# Mutating an antibody Fv against a HicB-like antitoxin

The starting design is an antibody Fv that sits with both chains against a bacterial HicB-like antitoxin domain-containing protein.

Target: MKKGLNKLSYTVVFAAAEEGGYTATVPALPGCISEGDTFEQAKKNIAEAIGLYLEVTKPKDRASGLADFVIAPVSVSA

Starting design: VH: EVQLVESGGGLVQPGGSLRLSCAASGFTIDNRWIHWVRKAPGKGLEWVARIQVSSGFTRYADSVKGRFTISADTSKNTAYLQMNSLRAEDTAVYYCSRGIPVNPFAFEYWGQGTLVTVSS VL: DIQMTQSPSSLSASVGDRVTITCRASQDIDYFLAWYQEKPGKAPKLLIYSAFILQSGVPSRFSGSRSGTDFTLTISSLQPEDFATYYCQQSQEYPLTFGQGTKVEIK

Computed backbone of the complex, before any changes:
Amino acid sequence: MKKGLNKLSYTVVFAAAEEGGYTATVPALPGCISEGDTFEQAKKNIAEAIGLYLEVTKPKDRASGLADFVIAPVSVSA
Amino acid sequence: EVQLVESGGGLVQPGGSLRLSCAASGFTIDNRWIHWVRKAPGKGLEWVARIQVSSGFTRYADSVKGRFTISADTSKNTAYLQMNSLRAEDTAVYYCSRGIPVNPFAFEYWGQGTLVTVSS
Amino acid sequence: DIQMTQSPSSLSASVGDRVTITCRASQDIDYFLAWYQEKPGKAPKLLIYSAFILQSGVPSRFSGSRSGTDFTLTISSLQPEDFATYYCQQSQEYPLTFGQGTKVEIK
């Protein structure tokens, strides 16, 4: 029985591939990865991967949100 | 039942060409990643190439880049590996495999393999 | 390229033994590692993906874990059908690379 009432949001890191396209990883979901030829395809593919990942894992297997890292701009004077 | 069946292997001289086929059944290849992986006699496994079938986007190992071409025909539910300029070191059993939907870089189903022998 | 080094190259064990196979990556690969079983004359079979997730249909005596760049496949109680060669494979970046294999022989 799927419980879809609470929509979860996961931070996804998209890395551009040298030969084109993107690799997508999910920091909060250890071992969840996908790819796509375009950003939109990679986004669709990783969303499907996340859904399946949540079906085969338990909450204890997942990292807590972004508690382990932060992505932020840092200004410097050059 | 998900199955992948390789065919097209055989004996070929150095510099020759072969085309391998990977016929899929039990699923459609349309939205899948199909890989070729080979195992040379007395050696381990080596990833060769991959195609993301929906887009046709391909990747190759450096050892085969420029000589091998991976492709797919969704109307036949079949992937192909065109091997040109074959060398002795290309001798191996060639497997096709499907990536896991949750991680397309891992290989959840494998065919039984087809032997390619490159020898004078 | 990411090199995967397995140890041991081979081992012998009795039915019922706990067997541990180690795989070390030459750089950080996060949890992007898979384990395969290969029996003579047969294609490899996926056992574990994402370092710790058991593939559907694989017996629960198989498990995987990670400590940094070291990954472990454990068979908690070896069965006669577990005689095979085991490979690890990093699933982070191309070229996708495999360990050299570990042959498990049943005494």

All structures and binding effects here are predicted, not measured. Numbering is sequential along each chain; H: and L: mark heavy and light chain residues, and target residues have no prefix.

CDR-H2 faces the acidic E19, E35 and D37, while CDR-H3 lies against I33, S34, L52 and Y53. The light chain covers the P30–G31 loop and the region around V56. Each variant is made from, and compared with, the working design, the best so far.

## P to V at position H:104

H:P104, in CDR-H3, rests against S34. What does valine do here?

The modelled interface improves, and the mutation is kept. Valine still meets S34, and H:F105 gains contact with T23. Unlike proline, valine has a backbone NH, which may help it pair with the target strand.

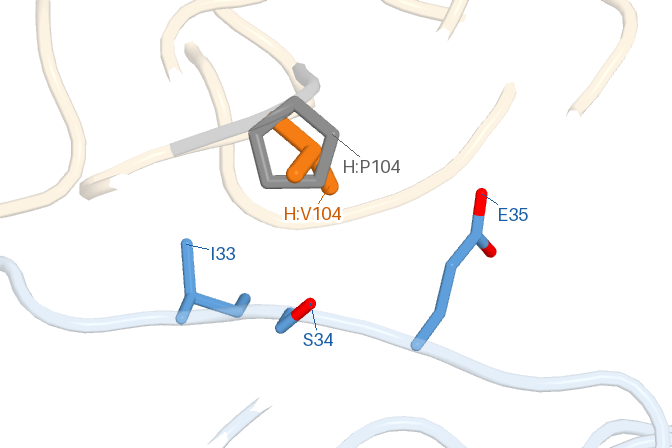
P to V at H:104 beside I33, S34 and E35, with the old side chain gray, the new orange and the target blue. Here and below, any dashes link polar atoms that lie close in one sampled model; the description keeps to bonds found in a majority of the models.

## F to Y at position H:57, V to P at position H:104

H:F57, in CDR-H2, covers G20, G21, G36 and D37; H:V104 meets S34. What follows from adding a hydroxyl and restoring proline?

The modelled interaction gets much weaker, with no reliable placement. Reversing the earlier gain probably contributes, but tyrosine's share is unknown.

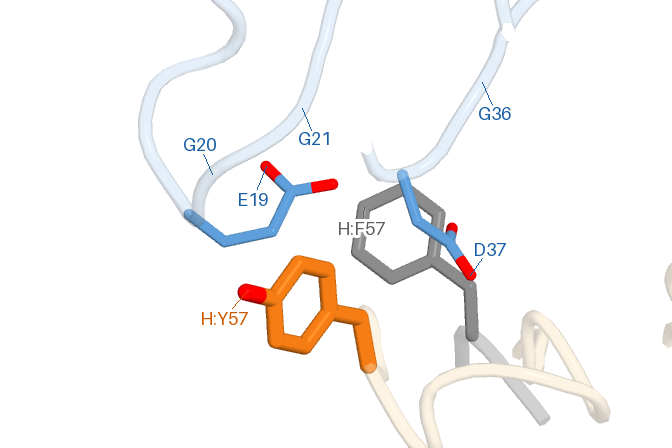
F to Y at H:57, near G20, G21, G36 and D37.

## F to N at position H:57, R to Y at position H:59

H:F57 covers the glycine patch, while H:R59 forms a salt bridge with E19 and a hydrogen bond to G20's backbone. How does this pair fare?

It is expected to hurt badly. The binding geometry becomes uncertain, perhaps because a flat packing surface and a positive charge disappear together.

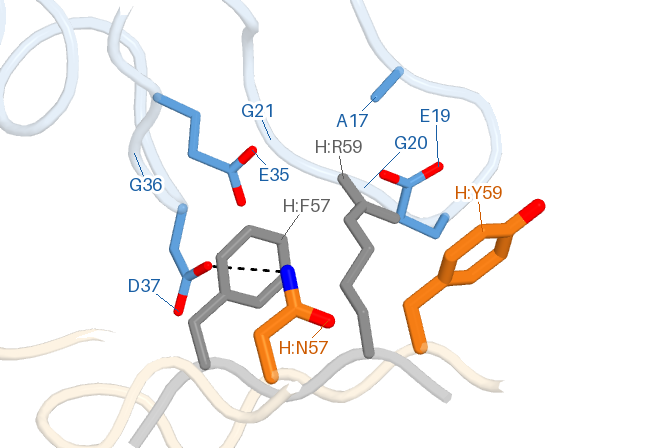
F to N at H:57 and R to Y at H:59, near E19, G20 and D37.

## S to A at position H:55, I to Y at position L:53

H:S55 grazes D37, and L:I53, in CDR-L2, nestles against Y53, V56 and T57. What happens on replacing both?

The modelled interface deteriorates sharply, leaving no trustworthy pose. Tyrosine might crowd the helix, though neither mutation is tested alone.

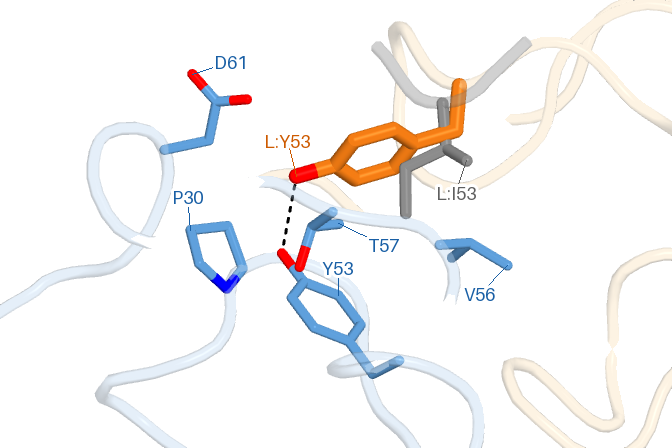
I to Y at L:53, facing Y53, V56 and T57.

## S to F at position L:50, S to D at position L:91

L:S50 hydrogen-bonds to G31's backbone; L:S91, in CDR-L3, brushes I33. How do a ring and an acid compare?

Together they are expected to hurt greatly, and the Fv cannot be placed confidently. Bulk against the loop or charge beside hydrophobic I33 could be responsible.

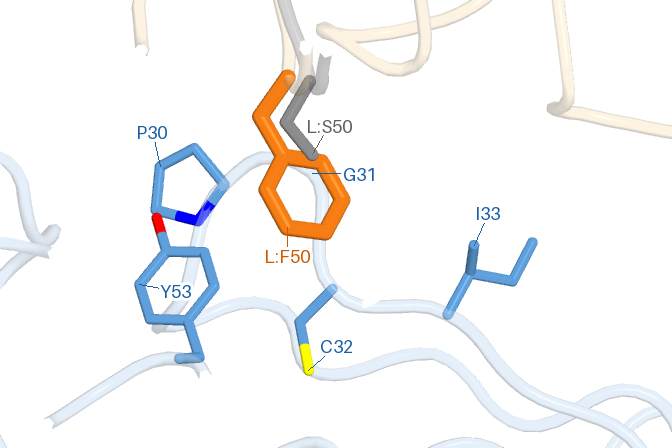
S to F at L:50, overlaid on the earlier pose near P30, G31 and I33.

## R to H at position H:50

H:R50, in CDR-H2, makes a salt bridge with E35. What does histidine change?

The modelled interaction becomes far weaker, without a dependable pose. Shorter and mostly uncharged, histidine probably cannot maintain the bridge.

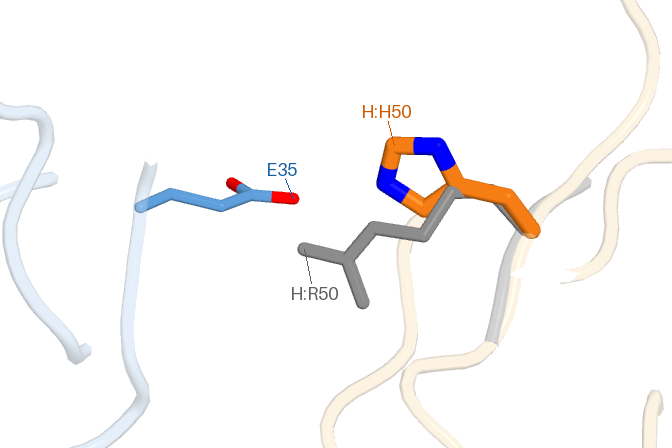
R to H at H:50, overlaid on the earlier pose beside E35.

## Y to L at position L:49

Framework residue L:Y49 only skims V56. How does leucine do?

The modelled interface deteriorates. Leucine makes no consistent target contact, though losing so faint a touch hardly explains the result.

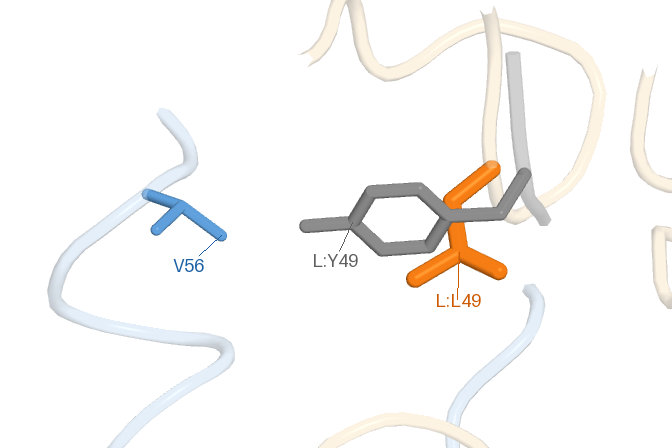
Y to L at L:49, near V56.

## F to W at position H:57, P to I at position H:101

H:F57 lies over the glycines and D37; H:P101, in CDR-H3, touches L52. What do larger side chains bring?

The modelled interaction gets stronger, and both mutations join the working design. Tryptophan covers G21, E35, G36 and D37, while isoleucine reaches E48 as well as L52. Broader packing at either site may account for the gain.

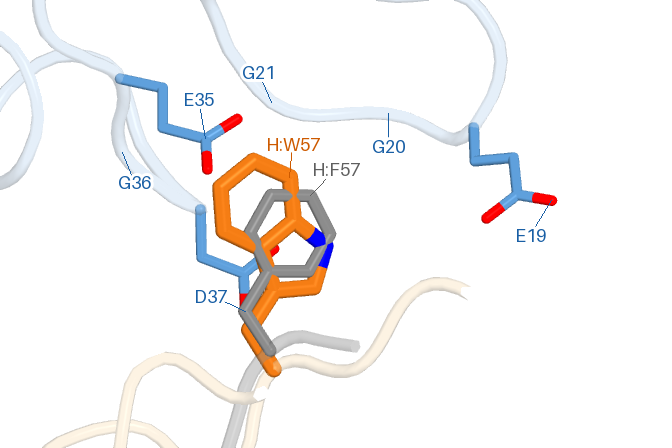
F to W at H:57, near G21, E35, G36 and D37.

## Y to Q at position L:49, F to D at position L:52

L:Y49 skims V56, and L:F52, in CDR-L2, leans on D61. What if both turn polar?

The modelled interface deteriorates severely, and the pose becomes unreliable. Repulsion between the new aspartate and D61 is one plausible cause.

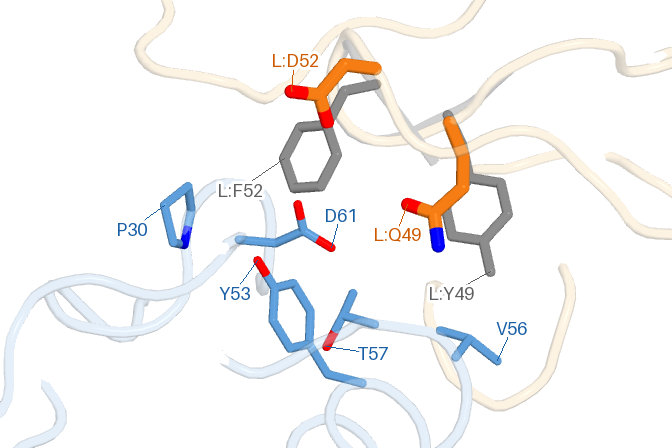
Y to Q at L:49 and F to D at L:52, overlaid on the earlier pose near V56 and D61.

## Y to F at position L:49

L:Y49 still just reaches V56. What does removing its hydroxyl do?

This is expected to hurt considerably. Phenylalanine holds no stable target contact, and H:F105 loses T23. These small shifts leave the size of the effect unexplained.

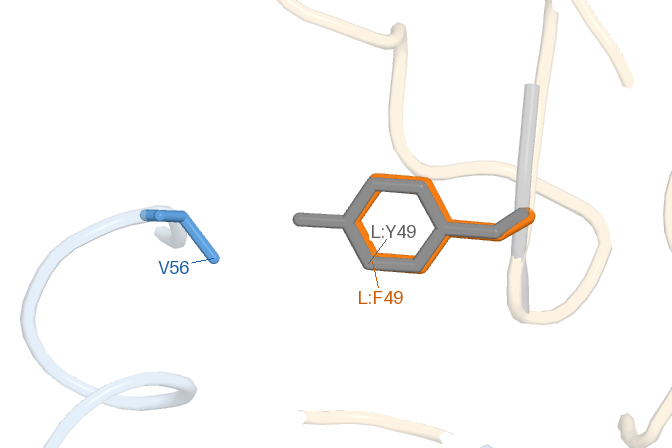
Y to F at L:49, near V56.

## R to F at position H:59, F to Y at position H:105

H:R59 pairs with E19; H:F105, in CDR-H3, contacts T23, I33 and E35. How does this variant compare?

The modelled interaction gets much weaker. H:F59 touches E19 without a salt bridge, H:Y105 loses T23 but hydrogen-bonds to E35, and H:I101 gains A49. The lost charge pair may outweigh the additions.

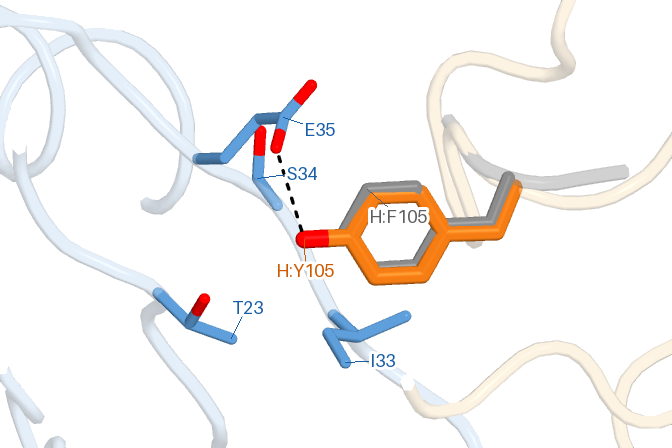
F to Y at H:105, near T23, I33 and E35.

## F to W at position L:32

L:F32, in CDR-L1, sits against T25, G31 and I33. What comes of a larger ring?

The modelled interface deteriorates markedly, with no convincing placement. Space beside the loop is probably too tight for tryptophan.

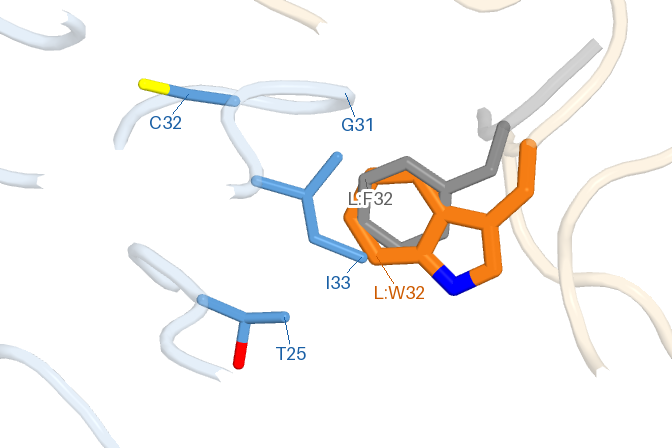
F to W at L:32, near T25, G31 and I33.

## S to T at position H:55, R to Y at position H:59

H:S55 grazes D37, and H:R59 bridges to E19. What do threonine and tyrosine offer?

The pair is expected to hurt substantially. Threonine meets Q41, while tyrosine touches E19 without complementing its charge, again suggesting that the salt bridge matters.

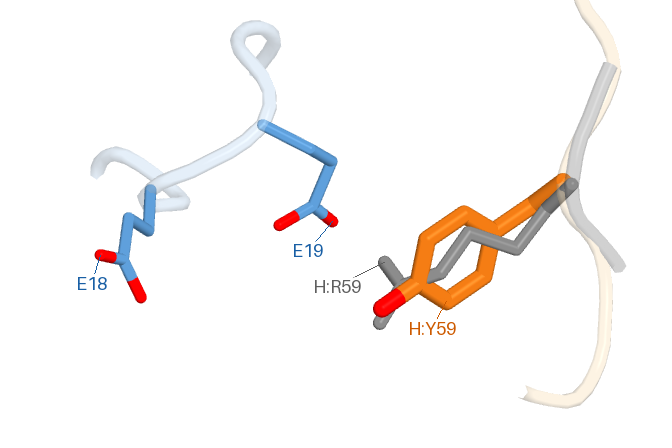
R to Y at H:59, near E18 and E19.

## R to Q at position H:50, Y to V at position L:31

H:R50 pairs with E35; L:Y31, in CDR-L1, rests on P30. What happens when both shrink?

The modelled interaction gets far weaker, and the pose is uncertain. Losing the E35 bridge is a likely cause, as with histidine, though removing the ring from P30 may contribute.

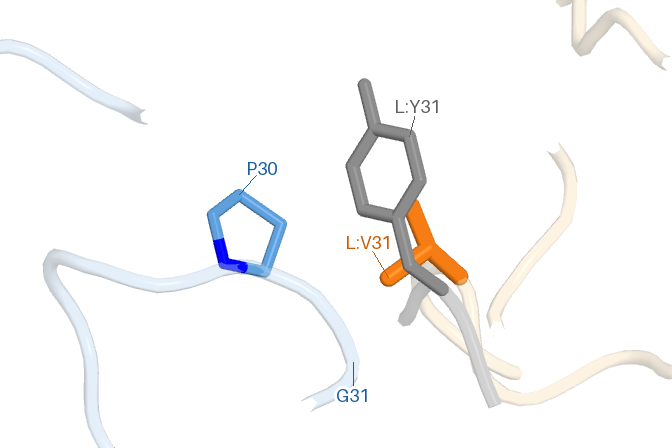
Y to V at L:31, near P30 and G31.

## Q to F at position L:92

L:Q92, in CDR-L3, brushes I33. Does a hydrophobic ring make a difference?

The modelled interface is essentially unchanged, so the working design stands. Phenylalanine also scarcely reaches I33, suggesting a peripheral position.

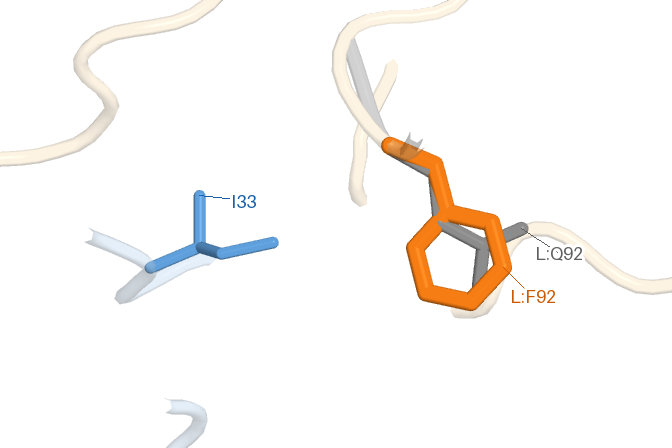
Q to F at L:92, near I33.

## Y to L at position L:49, Q to L at position L:92

These residues lightly touch V56 and I33, respectively. How do two leucines fare?

The modelled interaction stays about level, and neither is kept. L:L49 lacks steady contact, and L:L92 grazes T23 and I33. L:S50 moves its hydrogen bond from G31's backbone to P30's, and L:I53 loses T57. Why leucine's earlier cost at L:49 disappears is unclear.

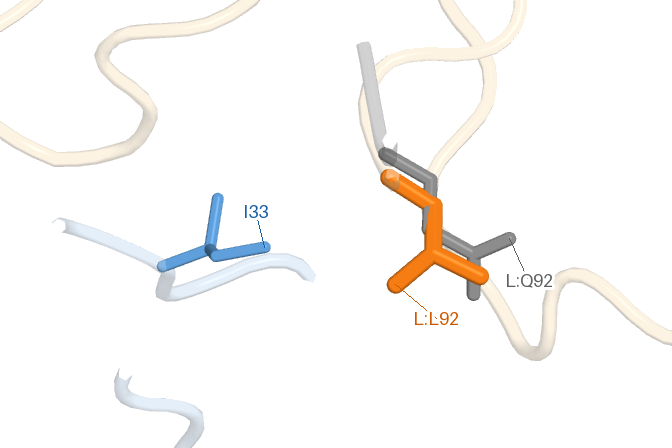
Q to L at L:92, near I33.

## W to F at position H:33, F to N at position L:32

H:W33, in CDR-H1, hydrogen-bonds to E35 and touches N45; L:F32 meets T25, G31 and I33. What do smaller residues do?

The modelled interface improves, and both mutations are carried forward. H:F33 retains only packing against E35, and L:N32 just brushes G31 and I33, but H:Q52 and H:S55 gain hydrogen bonds to D37. Less bulk at either site may let CDR-H2 settle closer.

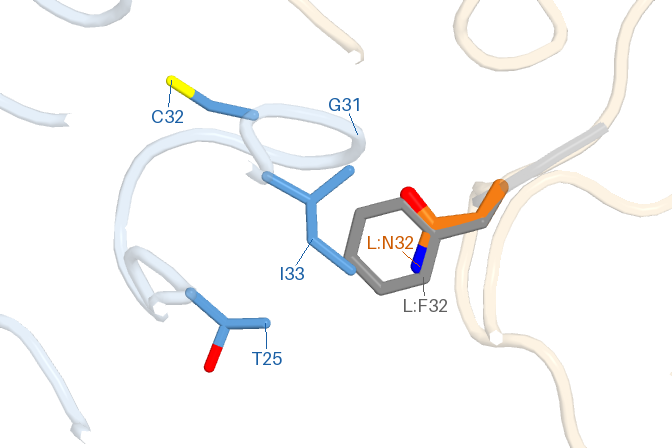
F to N at L:32, near T25, G31 and I33.

## S to T at position H:55, Y to W at position L:31

H:S55 now hydrogen-bonds to D37, and L:Y31 rests on P30. What does enlarging both do?

The modelled interaction hardly changes, so the working design stays. Tryptophan keeps P30, and threonine trades the hydrogen bond for packing against D37 and Q41. A new hydrogen bond from H:Q52 to Q41 may compensate.

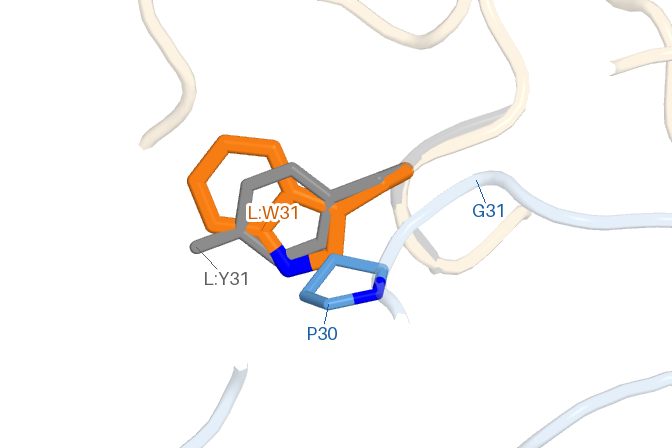
Y to W at L:31, near P30 and G31.

## The resulting design

The best design, predicted to be far better than the start, carries W to F at H:33, F to W at H:57, P to I at H:101, P to V at H:104 and F to N at L:32.

Final sequence: VH: EVQLVESGGGLVQPGGSLRLSCAASGFTIDNRFIHWVRKAPGKGLEWVARIQVSSGWTRYADSVKGRFTISADTSKNTAYLQMNSLRAEDTAVYYCSRGIIVNVFAFEYWGQGTLVTVSS VL: DIQMTQSPSSLSASVGDRVTITCRASQDIDYNLAWYQEKPGKAPKLLIYSAFILQSGVPSRFSGSRSGTDFTLTISSLQPEDFATYYCQQSQEYPLTFGQGTKVEIK

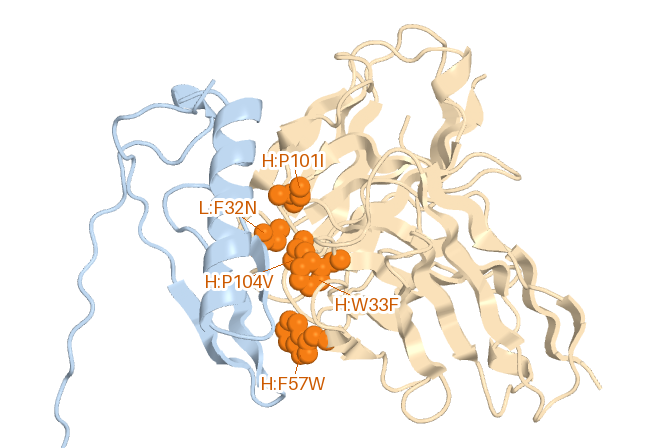
The final complex, with the target pale blue, the binder pale orange and mutated side chains as orange spheres.

## What does this target want?

The predictions favor arginines at H:50 and H:59 opposite E35 and E19, although only H:50 is tested alone. Around them, the confidently modelled final interface has hydrogen bonds from L:Y94 to E35 and from H:Q52 and H:S55 to D37, with a broad ring at H:57 over G21 and G36.

In CDR-H3, they favor valine over proline at H:104, whose backbone, like that of H:V102, hydrogen-bonds to I33. Hydrophobic side chains at H:101, H:102 and L:53 cover the helix from E48 to V56, while H:F105 covers I33. Beside P30 and G31, the models suggest an aromatic at L:31 and small polar residues at L:32 and L:50.

The predictions discourage removing either arginine, placing tryptophan at L:32 or replacing L:Y49 alone. Paired mutations also caution, less firmly, against acids near D61 or I33.